The target is acylphosphatase from Fundicoccus ignavus.

Target sequence: METYQIIVKGRVQGVGYRAHIYQNASQKDLHGNVRNLSDGSVQIILQGTEEDLKKMLQIVHKKAHPFMNAQHVDTKTIPSVKEYNDFSIIY

Starting nanobody, numbered sequentially along the chain: QVQLVEYGGGSVQAGGYLRLSCVASGSISRIFEIGWYRQAPGKERELVASINIVDIPNYADSVKGRFTISRDNAKNTVYLQMNSLKPEDTAVYYCAARLFRNLNQEYWGQGTQVTVSS

Modelled complex:
């Protein structure tokens, strides 16, 4: 069980991307959150297994609409400082 | 715990092609991302191409359309097909991998020289 930070750059703000991530992550019982960052990127926090990370990356790269595009995706392991029991959008 | 060995480097004339391979051994079932970096004399090491666990490639702008990354899981091998080579592609090419257990740690091969003459 690890905590991952995924930073997504591209056309990912103002195009429904957080809602896309939230809906798919909730449907697959993934735990963490998603938020917009001030530099135009989207941050995803995911706590789970290697299989959960694979599922999230498939969601991250999926194009739900023509104007939604994940161009650069950076994934890192971060310290597990708290437990996540659902998936939420942080505004 | 992971060993990476590069093959296929050499000298070619501009416009030519080379195919690099990277053979992985050790605890390879846990590879999250694997790819190629290069370093020319006096320059910083830069990403050339990588492929992640969900088979999404990432290419440097300078090689898009000319280079192709692929992998053969049965042979634990990652390939870089380099077409339309230019003198600017001259560098030592390194295979590098990140594992699931610590995505903040990279493992590196020893590198293979690619030289493109005009």

Every structure and outcome here is a computed prediction, not a measurement.

## Positions 98 and 103

The first variant puts asparagine in place of the binder's Arg98 and phenylalanine in place of Leu103, and predicted binding deteriorates sharply. In the starting design, our initial template, these CDR3 residues hold a target strand: Arg98 hydrogen-bonds to the Thr75 backbone, while Leu103 rests against Tyr4, Thr75 and Lys76 and makes a backbone hydrogen bond to Thr77. The variant cannot be placed reliably on the target, and either mutation could be responsible.

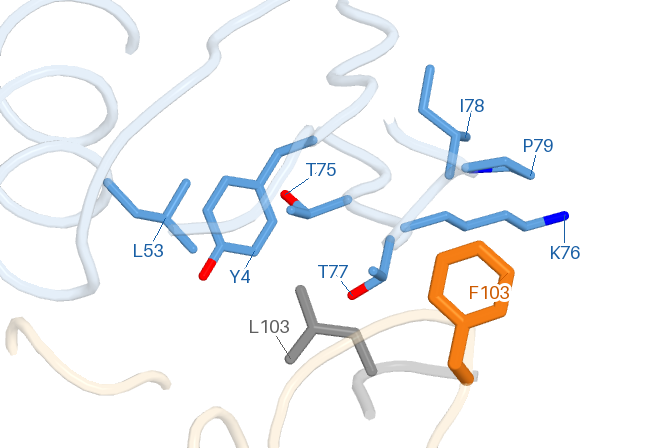
Phenylalanine (orange) in place of Leu103 (gray), with the variant laid onto the template's pose near target residues (blue) including Tyr4, Thr75, Lys76 and Thr77. Throughout, dashed lines are the polar contacts of just the one model drawn; the text follows the consensus of the predictions, so the two can differ.

## Positions 54 and 103

Judged against the template, threonine in place of Val54 with asparagine in place of Leu103 confers much weaker predicted binding. Val54, in CDR2, normally lies against the target's helical Lys54, Leu57 and Gln58. Both mutations roughly preserve size while adding polarity, which plausibly spoils two hydrophobic contacts, though the variant yields no dependable pose to check.

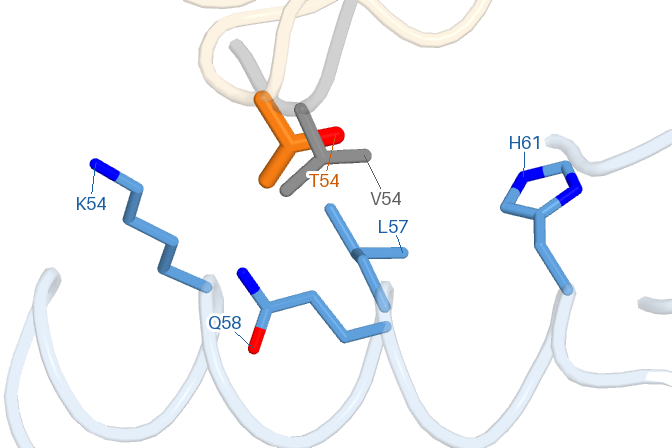
Threonine in place of the binder's Val54, beside target Lys54, Leu57, Gln58 and His61.

## Position 102

Per the model, tyrosine in place of Asn102 probably leaves recognition of the target intact, and the template stands. This CDR3 asparagine only grazes the target's Thr77, and the ring finds no lasting partner. The binder's Arg30 also stops packing against target Glu50, at no evident cost.

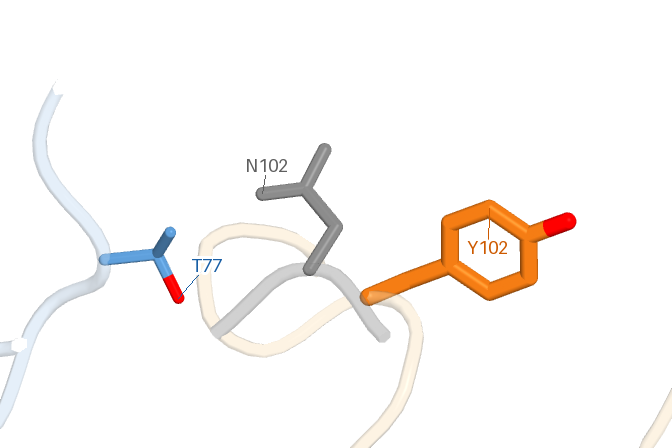
Tyrosine in place of Asn102, near target Thr77.

## Position 53

Valine in place of Ile53 is predicted to make a better binder, and this variant becomes the template. The CDR2 isoleucine only brushes the target's Leu57, whereas valine packs against target Lys54. The binder's Phe100 now reaches that lysine too, although Arg30 loses its packing on Glu50. Removing one carbon may let both loops settle against the lysine's aliphatic stem.

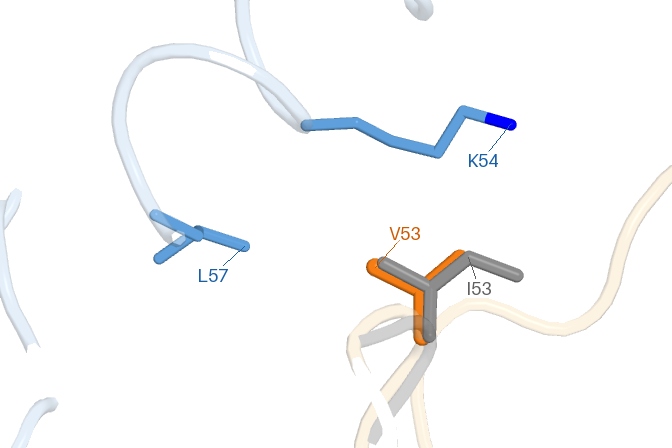
Valine in place of the binder's Ile53, with target Lys54 and Leu57.

## Position 56

With leucine in place of Ile56, predicted binding appears greatly diminished. Both side chains sit against the target's helical His61, so the contacts do not explain the loss. The isomers branch at different carbons, which could alter the fit or the shape of CDR2.

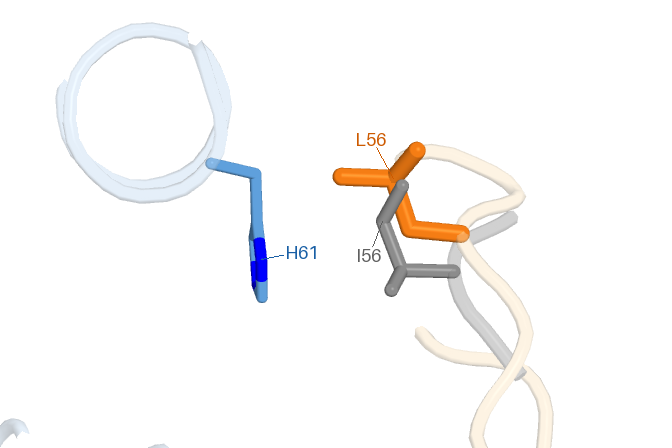
Leucine in place of Ile56, next to target His61.

## Positions 32 and 54

Prolines go in place of both Phe32 and Val54, and modelled binding falls far below the template's, with no convincing placement on the target. Phe32, in CDR1, ordinarily bridges the target's helical Leu53 and Leu57 and its strand residue Thr75, and Val54 shares Leu57. Proline lacks the ring's reach and constrains the backbone, so lost packing and distorted loops are both possible.

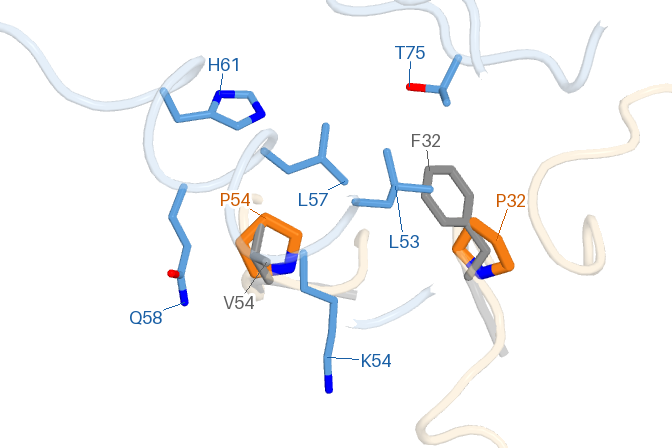
Prolines in place of Phe32 and Val54, laid onto the template's pose by target Leu53, Lys54, Leu57, Gln58, His61 and Thr75.

## An aromatic ring at 56

Phenylalanine in place of Ile56 confers no real change in predicted binding, so isoleucine stays. The ring keeps the contact with target His61, and the binder gains hydrogen bonds from Asn52 to His61 and from Asn58 to the Val73 backbone. These may offset a different fit, but they bring no net advantage.

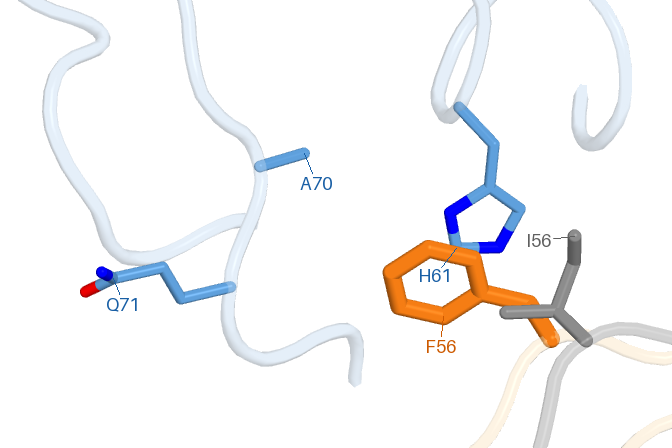
Phenylalanine in place of Ile56, with target His61, Ala70 and Gln71.

## Position 32

According to the model, valine in place of Phe32 probably impairs recognition severely. Where the ring covers target Leu53, Leu57 and Thr75, valine scarcely reaches Leu53. A salt bridge from the binder's Arg101 to Glu2 and a backbone hydrogen bond from Leu103 to Thr77 do not compensate. Since this mutation comes alone, it is good evidence that hydrophobicity is insufficient here without the reach to span helix and strand.

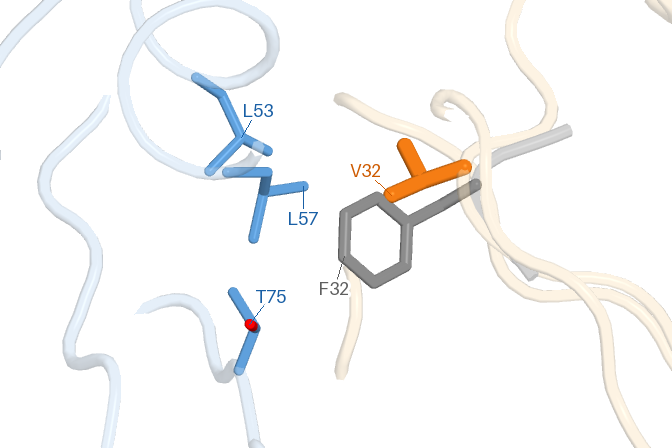
Valine in place of Phe32, facing target Leu53, Leu57 and Thr75.

## Positions 30 and 56

Asparagine in place of Arg30, together with serine in place of Ile56, is predicted to leave a poorer binder than the template. The short, neutral asparagine gives up CDR1's salt bridge to target Glu50. Serine still touches His61, though with less nonpolar surface to offer, and the binder's Asn58 picks up the Val73 backbone. The cost cannot be divided between the two mutations.

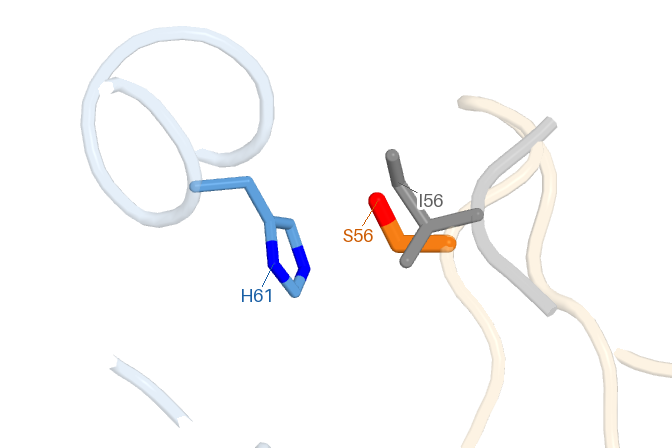
Serine in place of Ile56, beside target His61.

## Positions 54 and 105

With isoleucine in place of Val54 and arginine in place of Gln105, modelled binding appears enhanced, and both pass into the template. Isoleucine meets the same target residues as valine, Lys54, Leu57 and Gln58, perhaps filling the space more fully. Neither residue at 105, in CDR3, holds a steady contact. Elsewhere, Arg30 packs on target Glu50 again, and the binder's Phe100 and Leu103 form backbone hydrogen bonds to Tyr4 and Thr77 respectively. This suggests better seating overall, but the credit belongs to the pair.

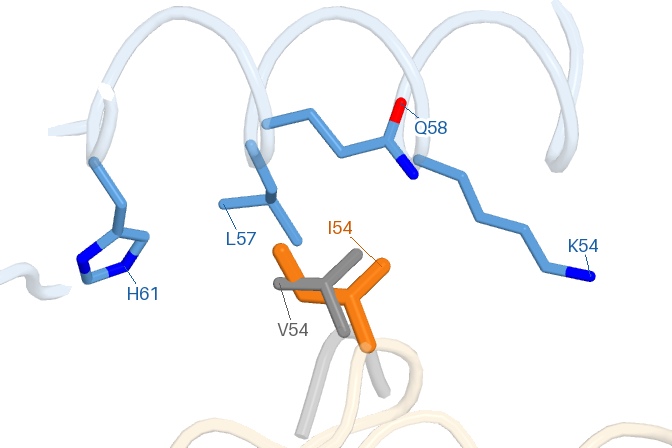
Isoleucine in place of the binder's Val54, among target Lys54, Leu57, Gln58 and His61.

## Positions 32 and 101

Next come tryptophan in place of Phe32 and serine in place of Arg101; relative to the template, predicted binding deteriorates steeply. Tryptophan retains target Leu53, Leu57 and Thr75, while serine loses only arginine's glancing contacts with Glu2 and Thr77. However, the binder's Arg30 packing and the backbone hydrogen bonds of Phe100 and Leu103 all disappear. The larger ring may be nudging the binder out of position, although it is not tested alone.

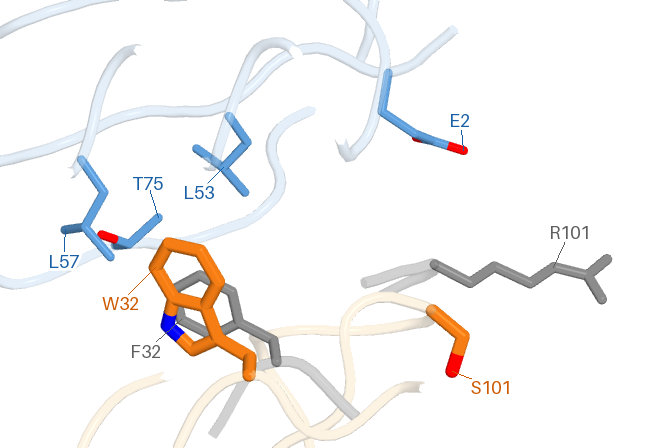
Tryptophan in place of Phe32 and serine in place of Arg101, with target Glu2, Leu53, Leu57 and Thr75.

## Positions 32 and 56

Asparagine in place of Phe32, combined with leucine in place of Ile56, confers greatly diminished binding in the prediction, and no trustworthy pose emerges. A small amide is an unlikely match for target Leu53 and Leu57, which the ring covers. Leucine at the His61 contact was already costly on an earlier template, so asparagine's own share is unknown.

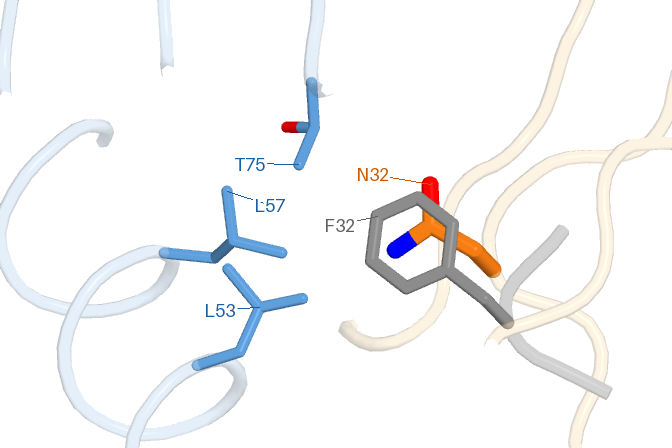
Asparagine in place of Phe32, near target Leu53, Leu57 and Thr75.

## Positions 56 and 103

Per the model, histidine in place of Ile56 with tyrosine in place of Leu103 probably weakens recognition drastically. Histidine keeps the packing on target His61 and adds a hydrogen bond, but tyrosine abandons leucine's site on Tyr4, Thr75 and Lys76 and merely skims Thr77. The binder's Phe32 loses Leu57, Arg30 stops packing on Glu50, and Phe100 trades its hydrogen bond to Tyr4 for packing. New links from Arg98 to target Asp74 and from Asn58 to Val73 do not rescue what looks like a shifted interface.

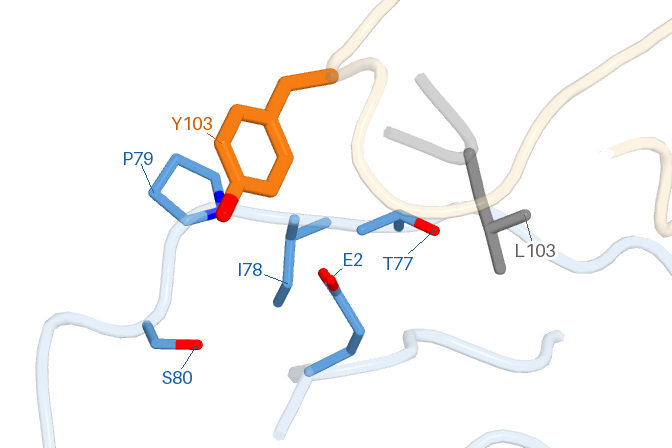
Tyrosine in place of Leu103, with the template laid onto the variant's pose near target Glu2, Thr77, Ile78, Pro79 and Ser80.

## A hydroxyl at 56

Serine in place of Ile56, this time alone, is predicted to make a much poorer binder. Serine still touches target His61 and even hydrogen-bonds to it, and the binder's Ile54 now contacts that histidine as well. Yet over in CDR3, Phe100 and Leu103 lose their backbone hydrogen bonds to the target's strands. Position 56 may therefore help set how the whole nanobody sits, something a local hydrogen bond cannot replace.

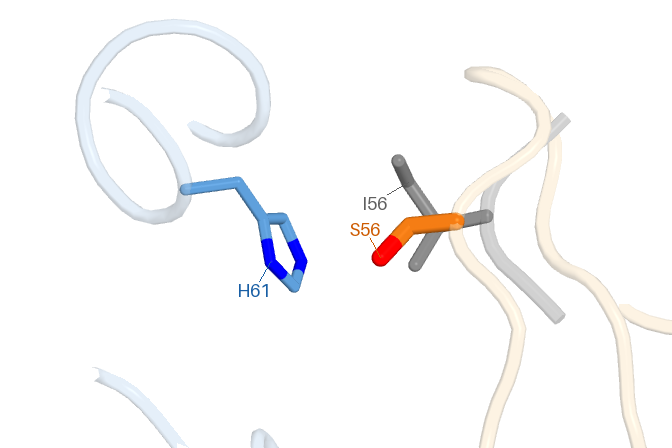
Serine in place of Ile56, shown with target His61.

## Position 101

With threonine in place of Arg101, modelled binding appears unaffected, and the template keeps its arginine. Arginine's light contacts with target Glu2 and Thr77 shrink to a light one with Glu2, while the binder's Asn104 gains packing on Thr77. The charge seems dispensable, which points to tryptophan as the likelier cause of the loss in the earlier 32 and 101 pair.

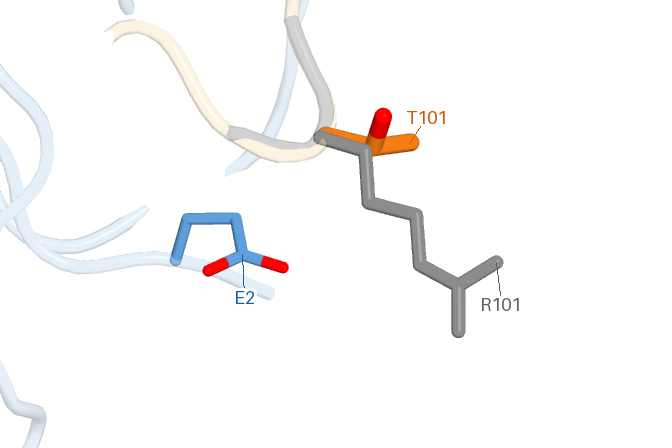
Threonine in place of Arg101, near target Glu2.

## Position 106

For histidine in place of Glu106, predicted binding improves, giving a new template. Neither side chain at this CDR3 position makes steady contact with the target, and no other contact changes, so the interface offers no direct explanation. Removing a negative charge might affect loop conformation or longer-range electrostatics, but that is conjecture.

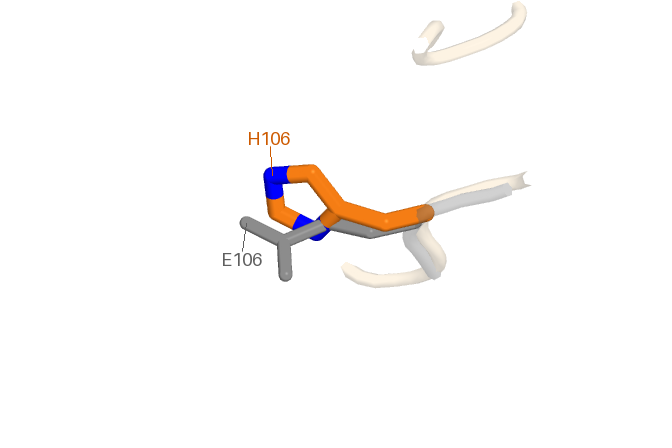
Histidine in place of Glu106, with no target residue close enough to be drawn.

## Positions 100 and 103

Judged against the template, tyrosine in place of Phe100 with phenylalanine in place of Leu103 confers far weaker predicted binding. Phe100 lies against target Glu50, Leu53 and Lys54 and bonds through its backbone to Tyr4; tyrosine keeps only Glu50, perhaps because its hydroxyl is awkward to bury. Phenylalanine at 103 still covers Tyr4, Thr75 and Lys76 but swaps the hydrogen bond to Thr77 for packing. The binder's Asn104 also lets go of the Thr77 backbone, and Arg30 stops packing on Glu50. New links from Asn58 to target His72 and from Arg101 to Glu2 do not make up the difference.

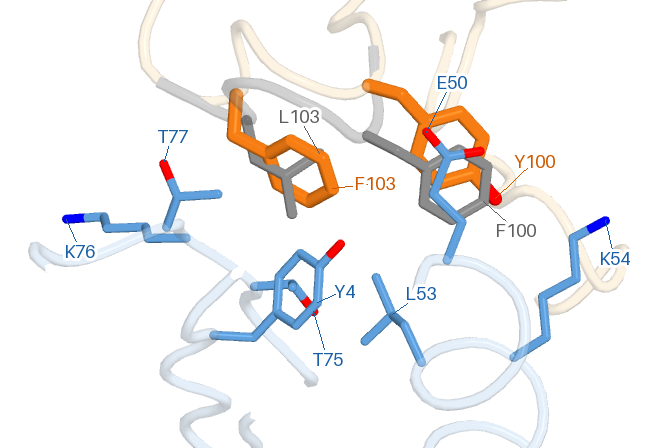
Tyrosine in place of Phe100 and phenylalanine in place of Leu103, with target Tyr4, Glu50, Leu53, Lys54, Thr75, Lys76 and Thr77.

## The final design

The best design carries valine in place of Ile53, isoleucine in place of Val54, arginine in place of Gln105 and histidine in place of Glu106. Its interface is modelled with confidence, and it is predicted to bind far better than the starting nanobody.

Final sequence: QVQLVEYGGGSVQAGGYLRLSCVASGSISRIFEIGWYRQAPGKERELVASINVIDIPNYADSVKGRFTISRDNAKNTVYLQMNSLKPEDTAVYYCAARLFRNLNRHYWGQGTQVTVSS

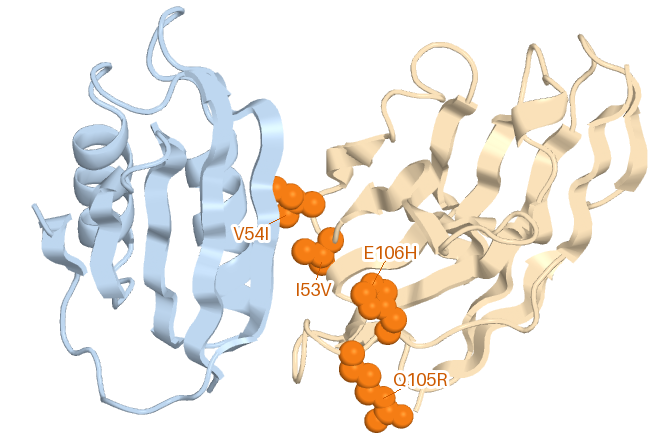
The final complex, with the target pale blue, the binder pale orange and the side chains that differ from the start as orange spheres.

## What the target wants

The predictions favor closely fitted nonpolar side chains on the target's helical face. Phenylalanine at binder position 32 spans Leu53, Leu57 and Thr75, and another at 100 covers Glu50, Leu53 and Lys54. Valine at 53 and isoleucine at 54 complete the packing around the target's Lys54, Leu57 and Gln58. Against His61, position 56 does best with isoleucine or phenylalanine, while leucine and serine fare badly.

Along the target's strands, the favored arrangement keeps leucine at 103 and preserves the hydrogen bonds involving backbone: Arg98 to Thr75, Phe100 to Tyr4, and Leu103 and Asn104 to Thr77. Arg30 supplies a salt bridge to Glu50. Positions 30, 98, 100 and 103 were changed only in pairs, so their individual requirements are less certain. Positions 101 and 102 each tolerate the substitution tried alone, and histidine is preferred to glutamate at 106 for reasons the contacts do not reveal.

The predictions argue against shrinking Phe32, and more tentatively against enlarging it or putting prolines, polar groups or bulkier rings at the main packing positions. Above all, they disfavor trading that fit for extra hydrogen bonds or salt bridges, which repeatedly appear in variants expected to bind less well.